# Refining a nanobody against an RTX toxin-activating lysine-acyltransferase

The target is an RTX toxin-activating lysine-acyltransferase from Rhodobacterales: MHEPGHFADRAARHFAALRQRDRGGSDPKPPFPDGWFDLDAGLYADFGAMFYLAALVPFHAGRSLAAATSTFEPALRLGQYHIFRSDGFPRAFVSWAGLSPEVERRLALKRTPLRAEEWNGGPSVWLIDFVAPFGHMREIVPRLTENPALRRLRALWLTEGSDSYRIIEWTRAAAGGRVDERVFSPARFARHLDES

The starting nanobody, numbered sequentially like the target, is: DVQLVESGGGLVHPGGSLRLSCAASGRTDSLYVTGWFRQAPGKDREFVAAIRGSNGRPYYADSVQGRFTISRDNDKNSVYLQMNSLKPEDTAVYYCAAASLGTTFRYDQLWQYWGRGTQVTVSS

All structures and binding changes described here come from computation, and none has been checked by measurement.

## Thr104 to Lys and Leu110 to Val

In the binder's CDR3 loop, Thr104 rests against target Gln80, and Leu110 against target Val125. The predicted effect of these replacements is much weaker binding. The candidate cannot be placed reliably on the target, so contacts offer no explanation. The starting design remains the parent.

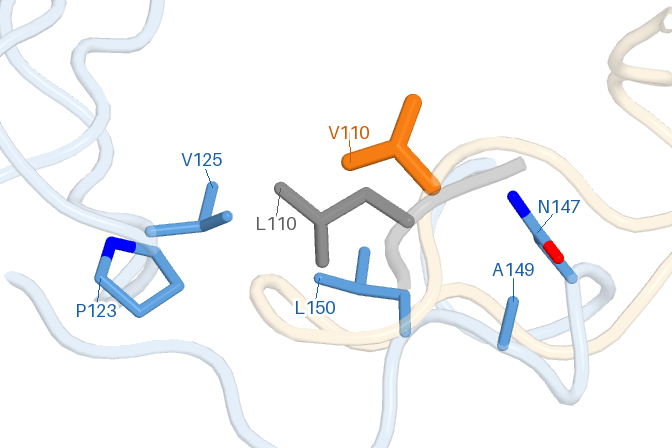
Leu110 to Val, overlaid on the parent's pose near target Val125 and Leu150, with the old side chain gray, the new one orange and target residues blue. Here and below, any dashes link polar atoms that lie close in one sampled model; only those that persist from model to model count as bonds in the text.

## Leu31 to Asp, Arg52 to Lys and Thr103 to Val

Binder Leu31, in CDR1, has no stable partner. Arg52, in CDR2, hydrogen-bonds to target Tyr81 and lies against it, while the backbone of Thr103 bonds to target Trp96.

Incorporating these replacements is predicted to boost affinity, and the candidate becomes the parent. Asp31 forms a salt bridge with target Arg143, Lys52 bonds to the target backbone at Gly79 and Tyr81, and Val103 keeps the backbone bond. The new charge pair plausibly helps, though no replacement is tested alone.

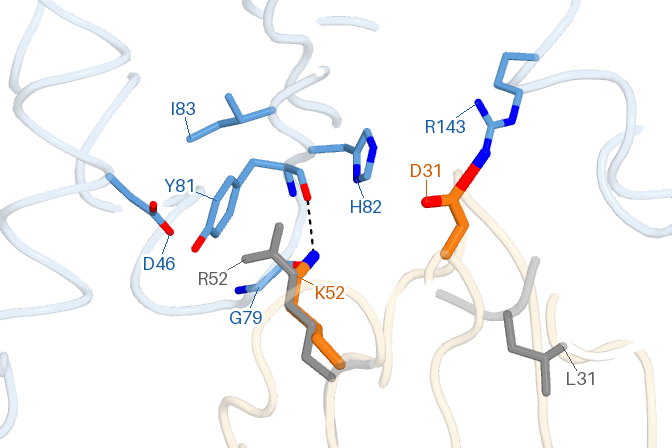
Arg52 to Lys and Leu31 to Asp, with target Gly79, Tyr81 and Arg143.

## Asp29 to Ser and Leu101 to Phe

Binder Asp29 makes no lasting contact. Leu101 touches target His82, Arg143 and Leu144, and its backbone bonds to target Asn147.

With these replacements, the binder is expected to bind more tightly, and both carry forward. Ser29 stays unengaged, while Phe101 meets target His82, Val94, Trp96 and Leu144. The ring may suit this largely nonpolar patch, but its effect cannot be separated from removing the charge at binder position 29.

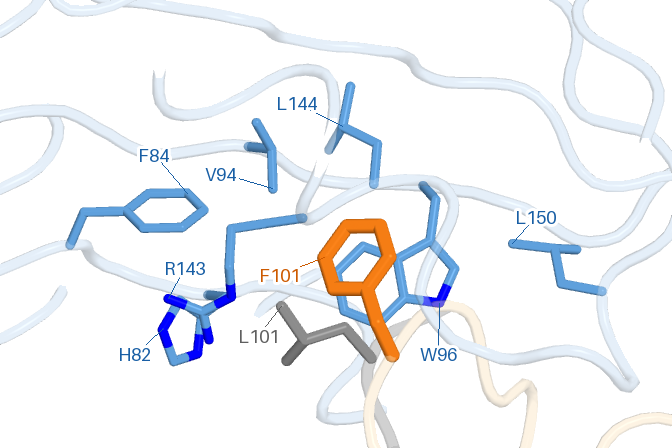
Leu101 to Phe among target His82, Val94, Trp96 and Leu144.

## Ser54 to Trp, Tyr59 to Asp and Val103 to Thr

Binder Ser54 grazes target His82. Tyr59 bonds to the backbone of target Leu76 and covers target Arg77 through Gly79, while Val103's backbone bonds to target Trp96.

In the prediction, this combination leaves the binder holding the target far less tightly, so the parent stays. No dependable pose emerges. Since the starting design accommodates Thr103, suspicion falls on the bulky tryptophan or the lost tyrosine ring.

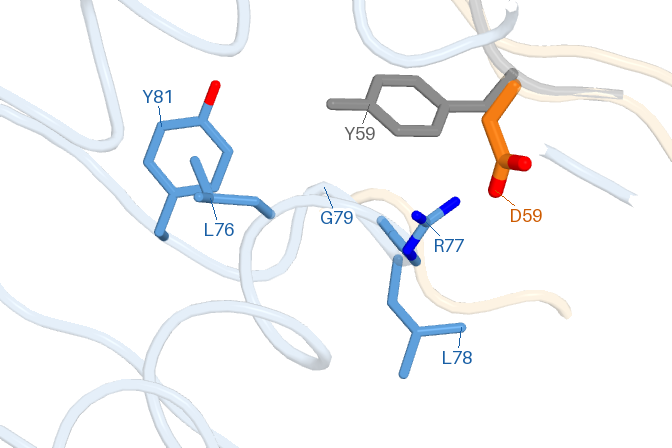
Tyr59 to Asp, overlaid on the parent's pose beside target Leu76 through Gly79.

## Tyr59 to Phe, Ser100 to Asn and Arg106 to Phe

Binder Tyr59 has the contacts just described, Ser100 brushes target Glu146 and Asn147, and Arg106 leans on target Asn120.

The change seems to hurt predicted binding badly and is dropped. Asn100 touches target Asn147, and Phe106 still meets target Asn120. Phe59 keeps target Leu78 and Gly79 but, lacking a hydroxyl, loses the hydrogen bond. Binder Arg57 also loses its salt bridge to target Asp40. These polar losses may contribute.

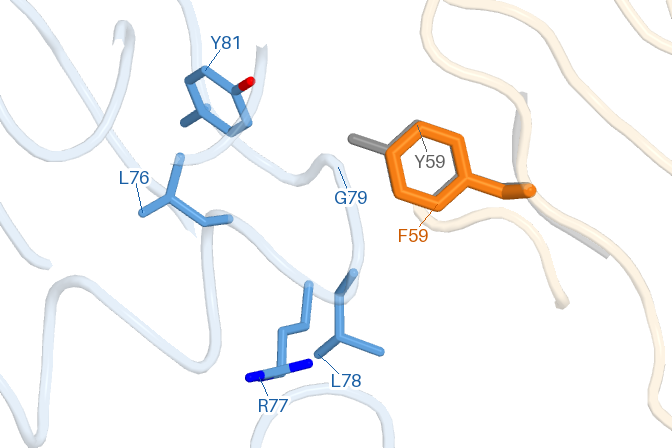
Tyr59 to Phe beside target Leu76, Leu78 and Gly79.

## Phe101 to Leu and Thr104 to Val

Binder Phe101 occupies the patch around target Trp96, and Thr104 touches target Gln80. The predicted effect of replacing both is stronger binding, making this candidate the parent.

Leu101 contacts target His82, Phe84, Trp96, Arg143 and Leu144, and its backbone bonds to that histidine. Val104 forms a backbone-to-backbone hydrogen bond with target Gly79, and binder Tyr107 gains contact with target Asn120. Valine resembles threonine in size but is nonpolar, and may help the loop settle differently. Both directions of the Leu/Phe exchange accompany predicted gains, so context probably matters.

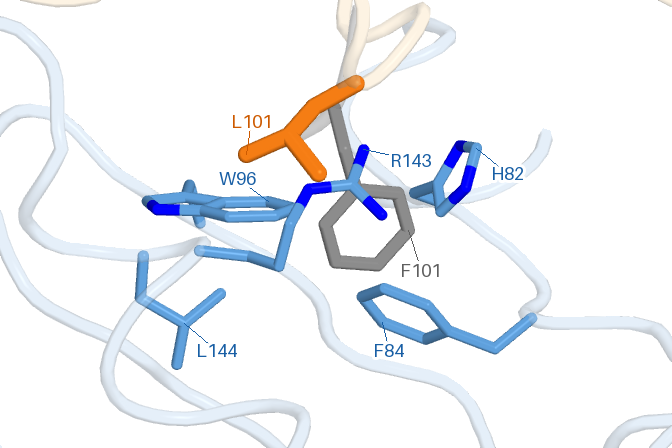
Phe101 to Leu near target His82, Phe84 and Trp96, with the old binder overlaid on the new pose.

## Tyr59 to Glu and Gln109 to Leu

Binder Tyr59 now lies over target Leu78 and Gly79. Gln109 touches target Val125 and hydrogen-bonds with target Pro123 and Asn147.

Incorporating these replacements is predicted to reduce affinity sharply, and the parent stands. Glu59 only skims target Arg77 and Leu78, while Leu109 hardly reaches target Ala149. Losing both ring packing and hydrogen bonds is a likely cause.

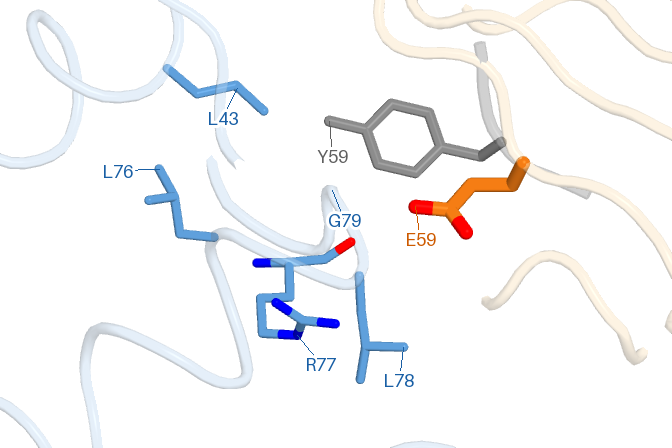
Tyr59 to Glu beside target Arg77, Leu78 and Gly79.

## Ala99 to Ser, Val104 to Phe and Arg106 to Asn

Binder Ala99 has no regular partner, and Val104 bonds to target Gly79. Arg106 bonds to the backbone of target Leu78 and touches target Asn120.

With these replacements, the binder is expected to bind much less tightly, so none is kept. Ser99 bonds to target Asn147, Asn106 bonds to target Asn120, and Phe104 meets target Gln80, Trp96, Gly98 and Val125. However, the Gly79 bond disappears, and binder Tyr107 and Leu110 lose some packing. The large ring may displace the loop, costing more than the new contacts provide.

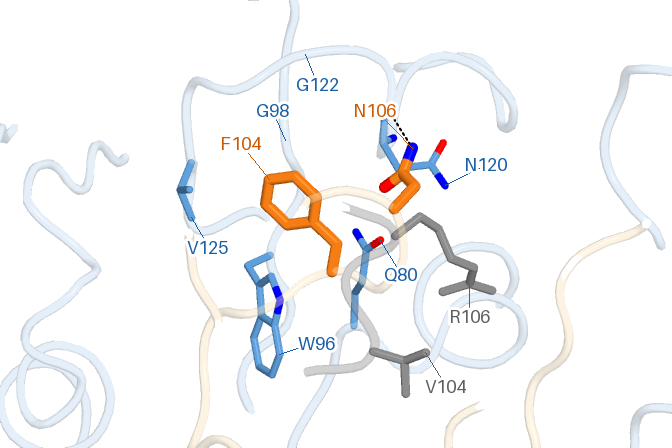
Val104 to Phe and Arg106 to Asn near target Trp96 and Asn120, with the parent overlaid on the new pose.

## Tyr107 to Asp and Leu110 to Ile

Binder Tyr107 lies along target Asn120, Gly122 and Pro123, bonding to that loop's backbone. Leu110 nestles against target Trp96, Val125 and Leu150.

This pair is predicted to leave binding far weaker, and it is discarded. Asp107 finds no lasting partner. Ile110 gains a backbone bond to target Asn147 but retains only Leu150 of its nonpolar partners. Aspartate is apparently too short to replace the ring, and isoleucine's different branching may fit poorly.

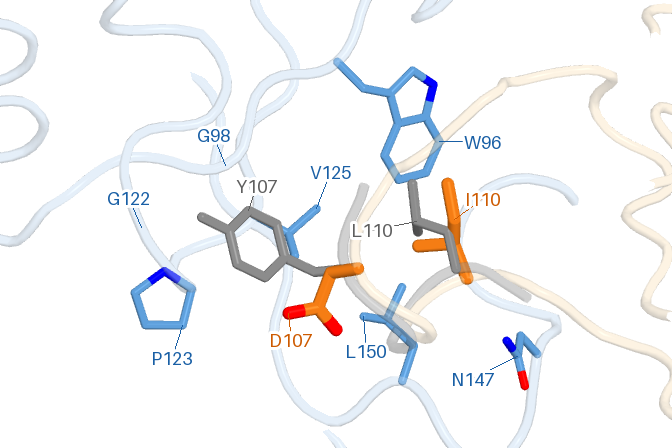
Leu110 to Ile and Tyr107 to Asp, with target Pro123, Val125 and Leu150.

## Val104 to Ala, Arg106 to Asn and Gln112 to Met

Binder Val104 and Arg106 hold the target backbone at Gly79 and Leu78, while Gln112 touches target Asn147.

The change seems to hurt greatly in the prediction, so the parent remains. Met112 contacts target Asn147 and Pro148, but Ala104 and Asn106 make only glancing contacts. Alanine may be too small to keep the loop seated.

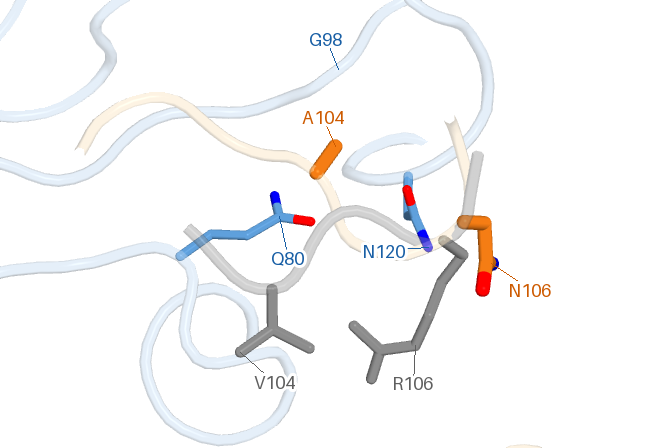
Val104 to Ala and Arg106 to Asn near target Gln80, Gly98 and Asn120, with the parent overlaid on the new pose.

## Phe105 to Tyr and Arg106 to Ser

Binder Phe105 covers target Trp96, Ala97, Gly98 and Val125, while Arg106 engages target Leu78 and Asn120.

The expected effect is binding that is neither stronger nor weaker, and the parent is retained. Tyr105 instead touches target Gly79 and bonds to its backbone, while Ser106 scarcely reaches target Asn120. New contacts may offset the losses, and the arginine appears dispensable here.

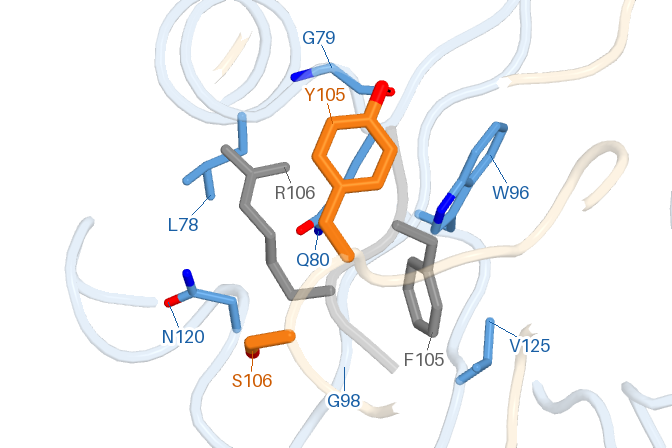
Phe105 to Tyr and Arg106 to Ser, with target Gly79, Trp96 and Asn120.

## Tyr59 to Gly, Tyr107 to Trp and Leu110 to Val

Binder Tyr59 covers target Leu78 and Gly79, Tyr107 follows the target's Asn120 loop, and Leu110 sits in the patch around target Val125.

Incorporating these replacements is predicted to reduce affinity severely, and none carries forward. Without a trustworthy pose the cause is uncertain, although shrinking binder residues 59 and 110 could remove useful packing.

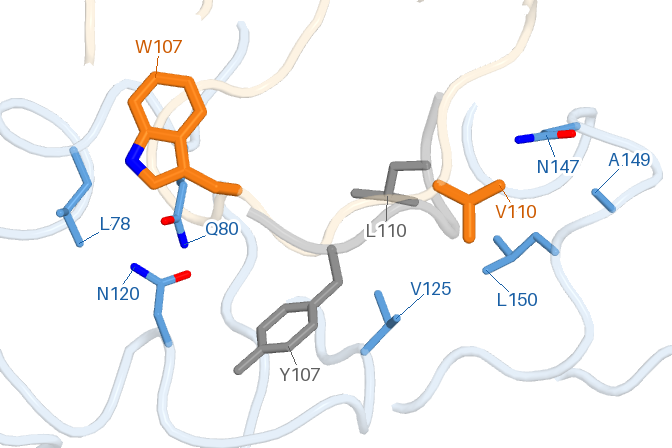
Tyr107 to Trp and Leu110 to Val, overlaid on the parent's pose near target Asn120, Val125 and Leu150.

## Ser100 to Ala, Leu101 to Asp and Tyr107 to Phe

Binder Ser100 lightly touches target His82, Arg143 and Glu146. Leu101 fills the patch around target Phe84, and Tyr107 bonds to target Asn120 and Gly122.

This candidate is expected to bind about as tightly as the parent, which stays. Ala100 engages target Asn147, and Asp101 keeps target Trp96 while forming a salt bridge with target Arg143, perhaps compensating for lost packing. Phe107 still lines the target loop, suggesting that the ring matters more than its hydroxyl.

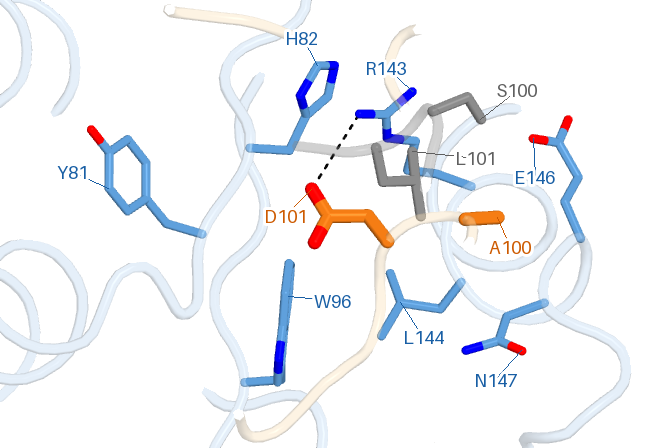
Leu101 to Asp and Ser100 to Ala, with target Trp96, Arg143 and Asn147.

## Gly102 to Val, Val103 to Ile and Trp111 to Ile

Binder Gly102 grazes target Gly79, Tyr81 and His82. Val103 touches target Gln80 and Trp96, and Trp111's backbone bonds to target Asn147.

As modelled, these replacements leave the binder binding much less tightly, and they are set aside. Val102 meets target His82, Arg143 and Leu144, and Ile103 meets target Trp96, Leu144 and Leu150, but Ile111 loses the backbone bond. Replacing flexible glycine with a branched residue may distort the loop.

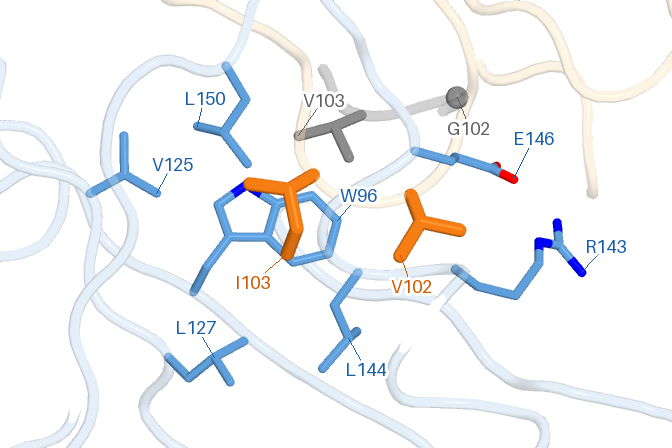
Val103 to Ile and Gly102 to Val near target Trp96 and Leu144, with the parent overlaid on the new pose.

## Asn55 to Arg and Phe105 to Tyr

Binder Asn55 brushes target Leu43, Asp46 and Tyr81, while Phe105 covers the target's Trp96 strand and Val125.

The change seems to do little to predicted binding, so the parent stands. Arg55 forms a salt bridge with target Asp46 but approaches positively charged target Arg85, and these effects may cancel. Tyr105 again trades its packing for a bond to target Gly79.

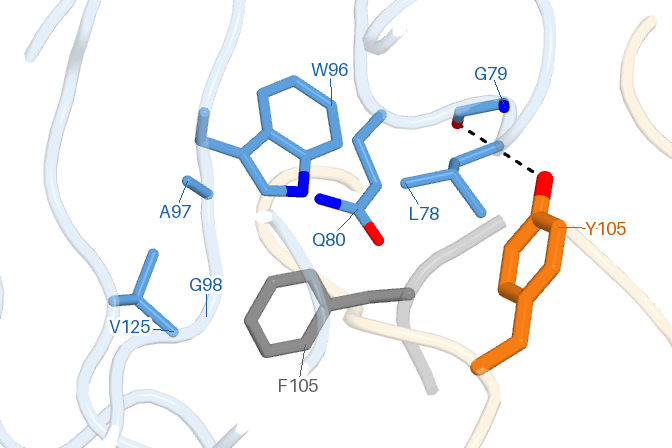
Phe105 to Tyr, with target Gly79, Trp96 and Val125.

## The resulting design and what the target favors

The best design comes from the Phe101 to Leu and Thr104 to Val candidate, and is predicted to bind far more tightly than the start. Its net replacements are Asp29 to Ser, Leu31 to Asp, Arg52 to Lys, Thr103 to Val and Thr104 to Val.

Its sequence is: DVQLVESGGGLVHPGGSLRLSCAASGRTSSDYVTGWFRQAPGKDREFVAAIKGSNGRPYYADSVQGRFTISRDNDKNSVYLQMNSLKPEDTAVYYCAAASLGVVFRYDQLWQYWGRGTQVTVSS

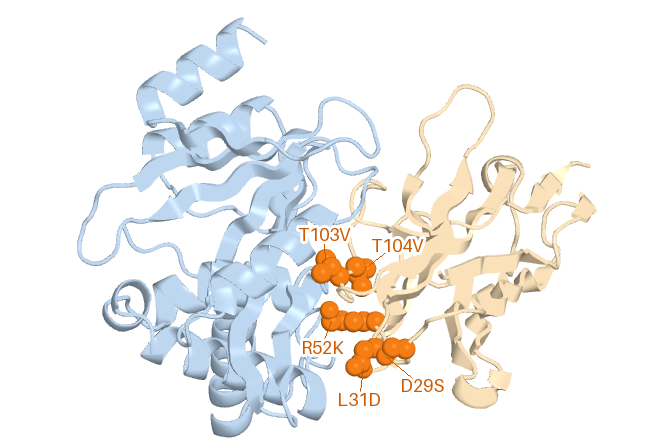
The final complex, with the target pale blue, the binder pale orange and side chains that differ from the start as orange spheres.

The predictions favor an interface carried by CDR3, combining nonpolar packing with hydrogen bonds to the target backbone. They favor compact Val104 against target Gly79, Tyr or Phe at binder position 107 along the target's Asn120 loop, and Gln109 and Leu110 beside target Val125. Binder position 105 accepts Phe or Tyr. Position 101 accommodates Leu, Phe or, paired with target Arg143, even Asp. In CDR2, Lys52 holds target Tyr81, Arg57 pairs with target Asp38, and Tyr59 covers target Leu78 and Gly79.

The predictions argue against replacing binder Tyr59 or Leu110, placing Lys, Phe or Ala at 104, or enlarging 102 and 103 together. These warnings rest on combined replacements, so individual blame remains uncertain. New contacts alone are a poor guide when existing packing and backbone bonds are lost in exchange.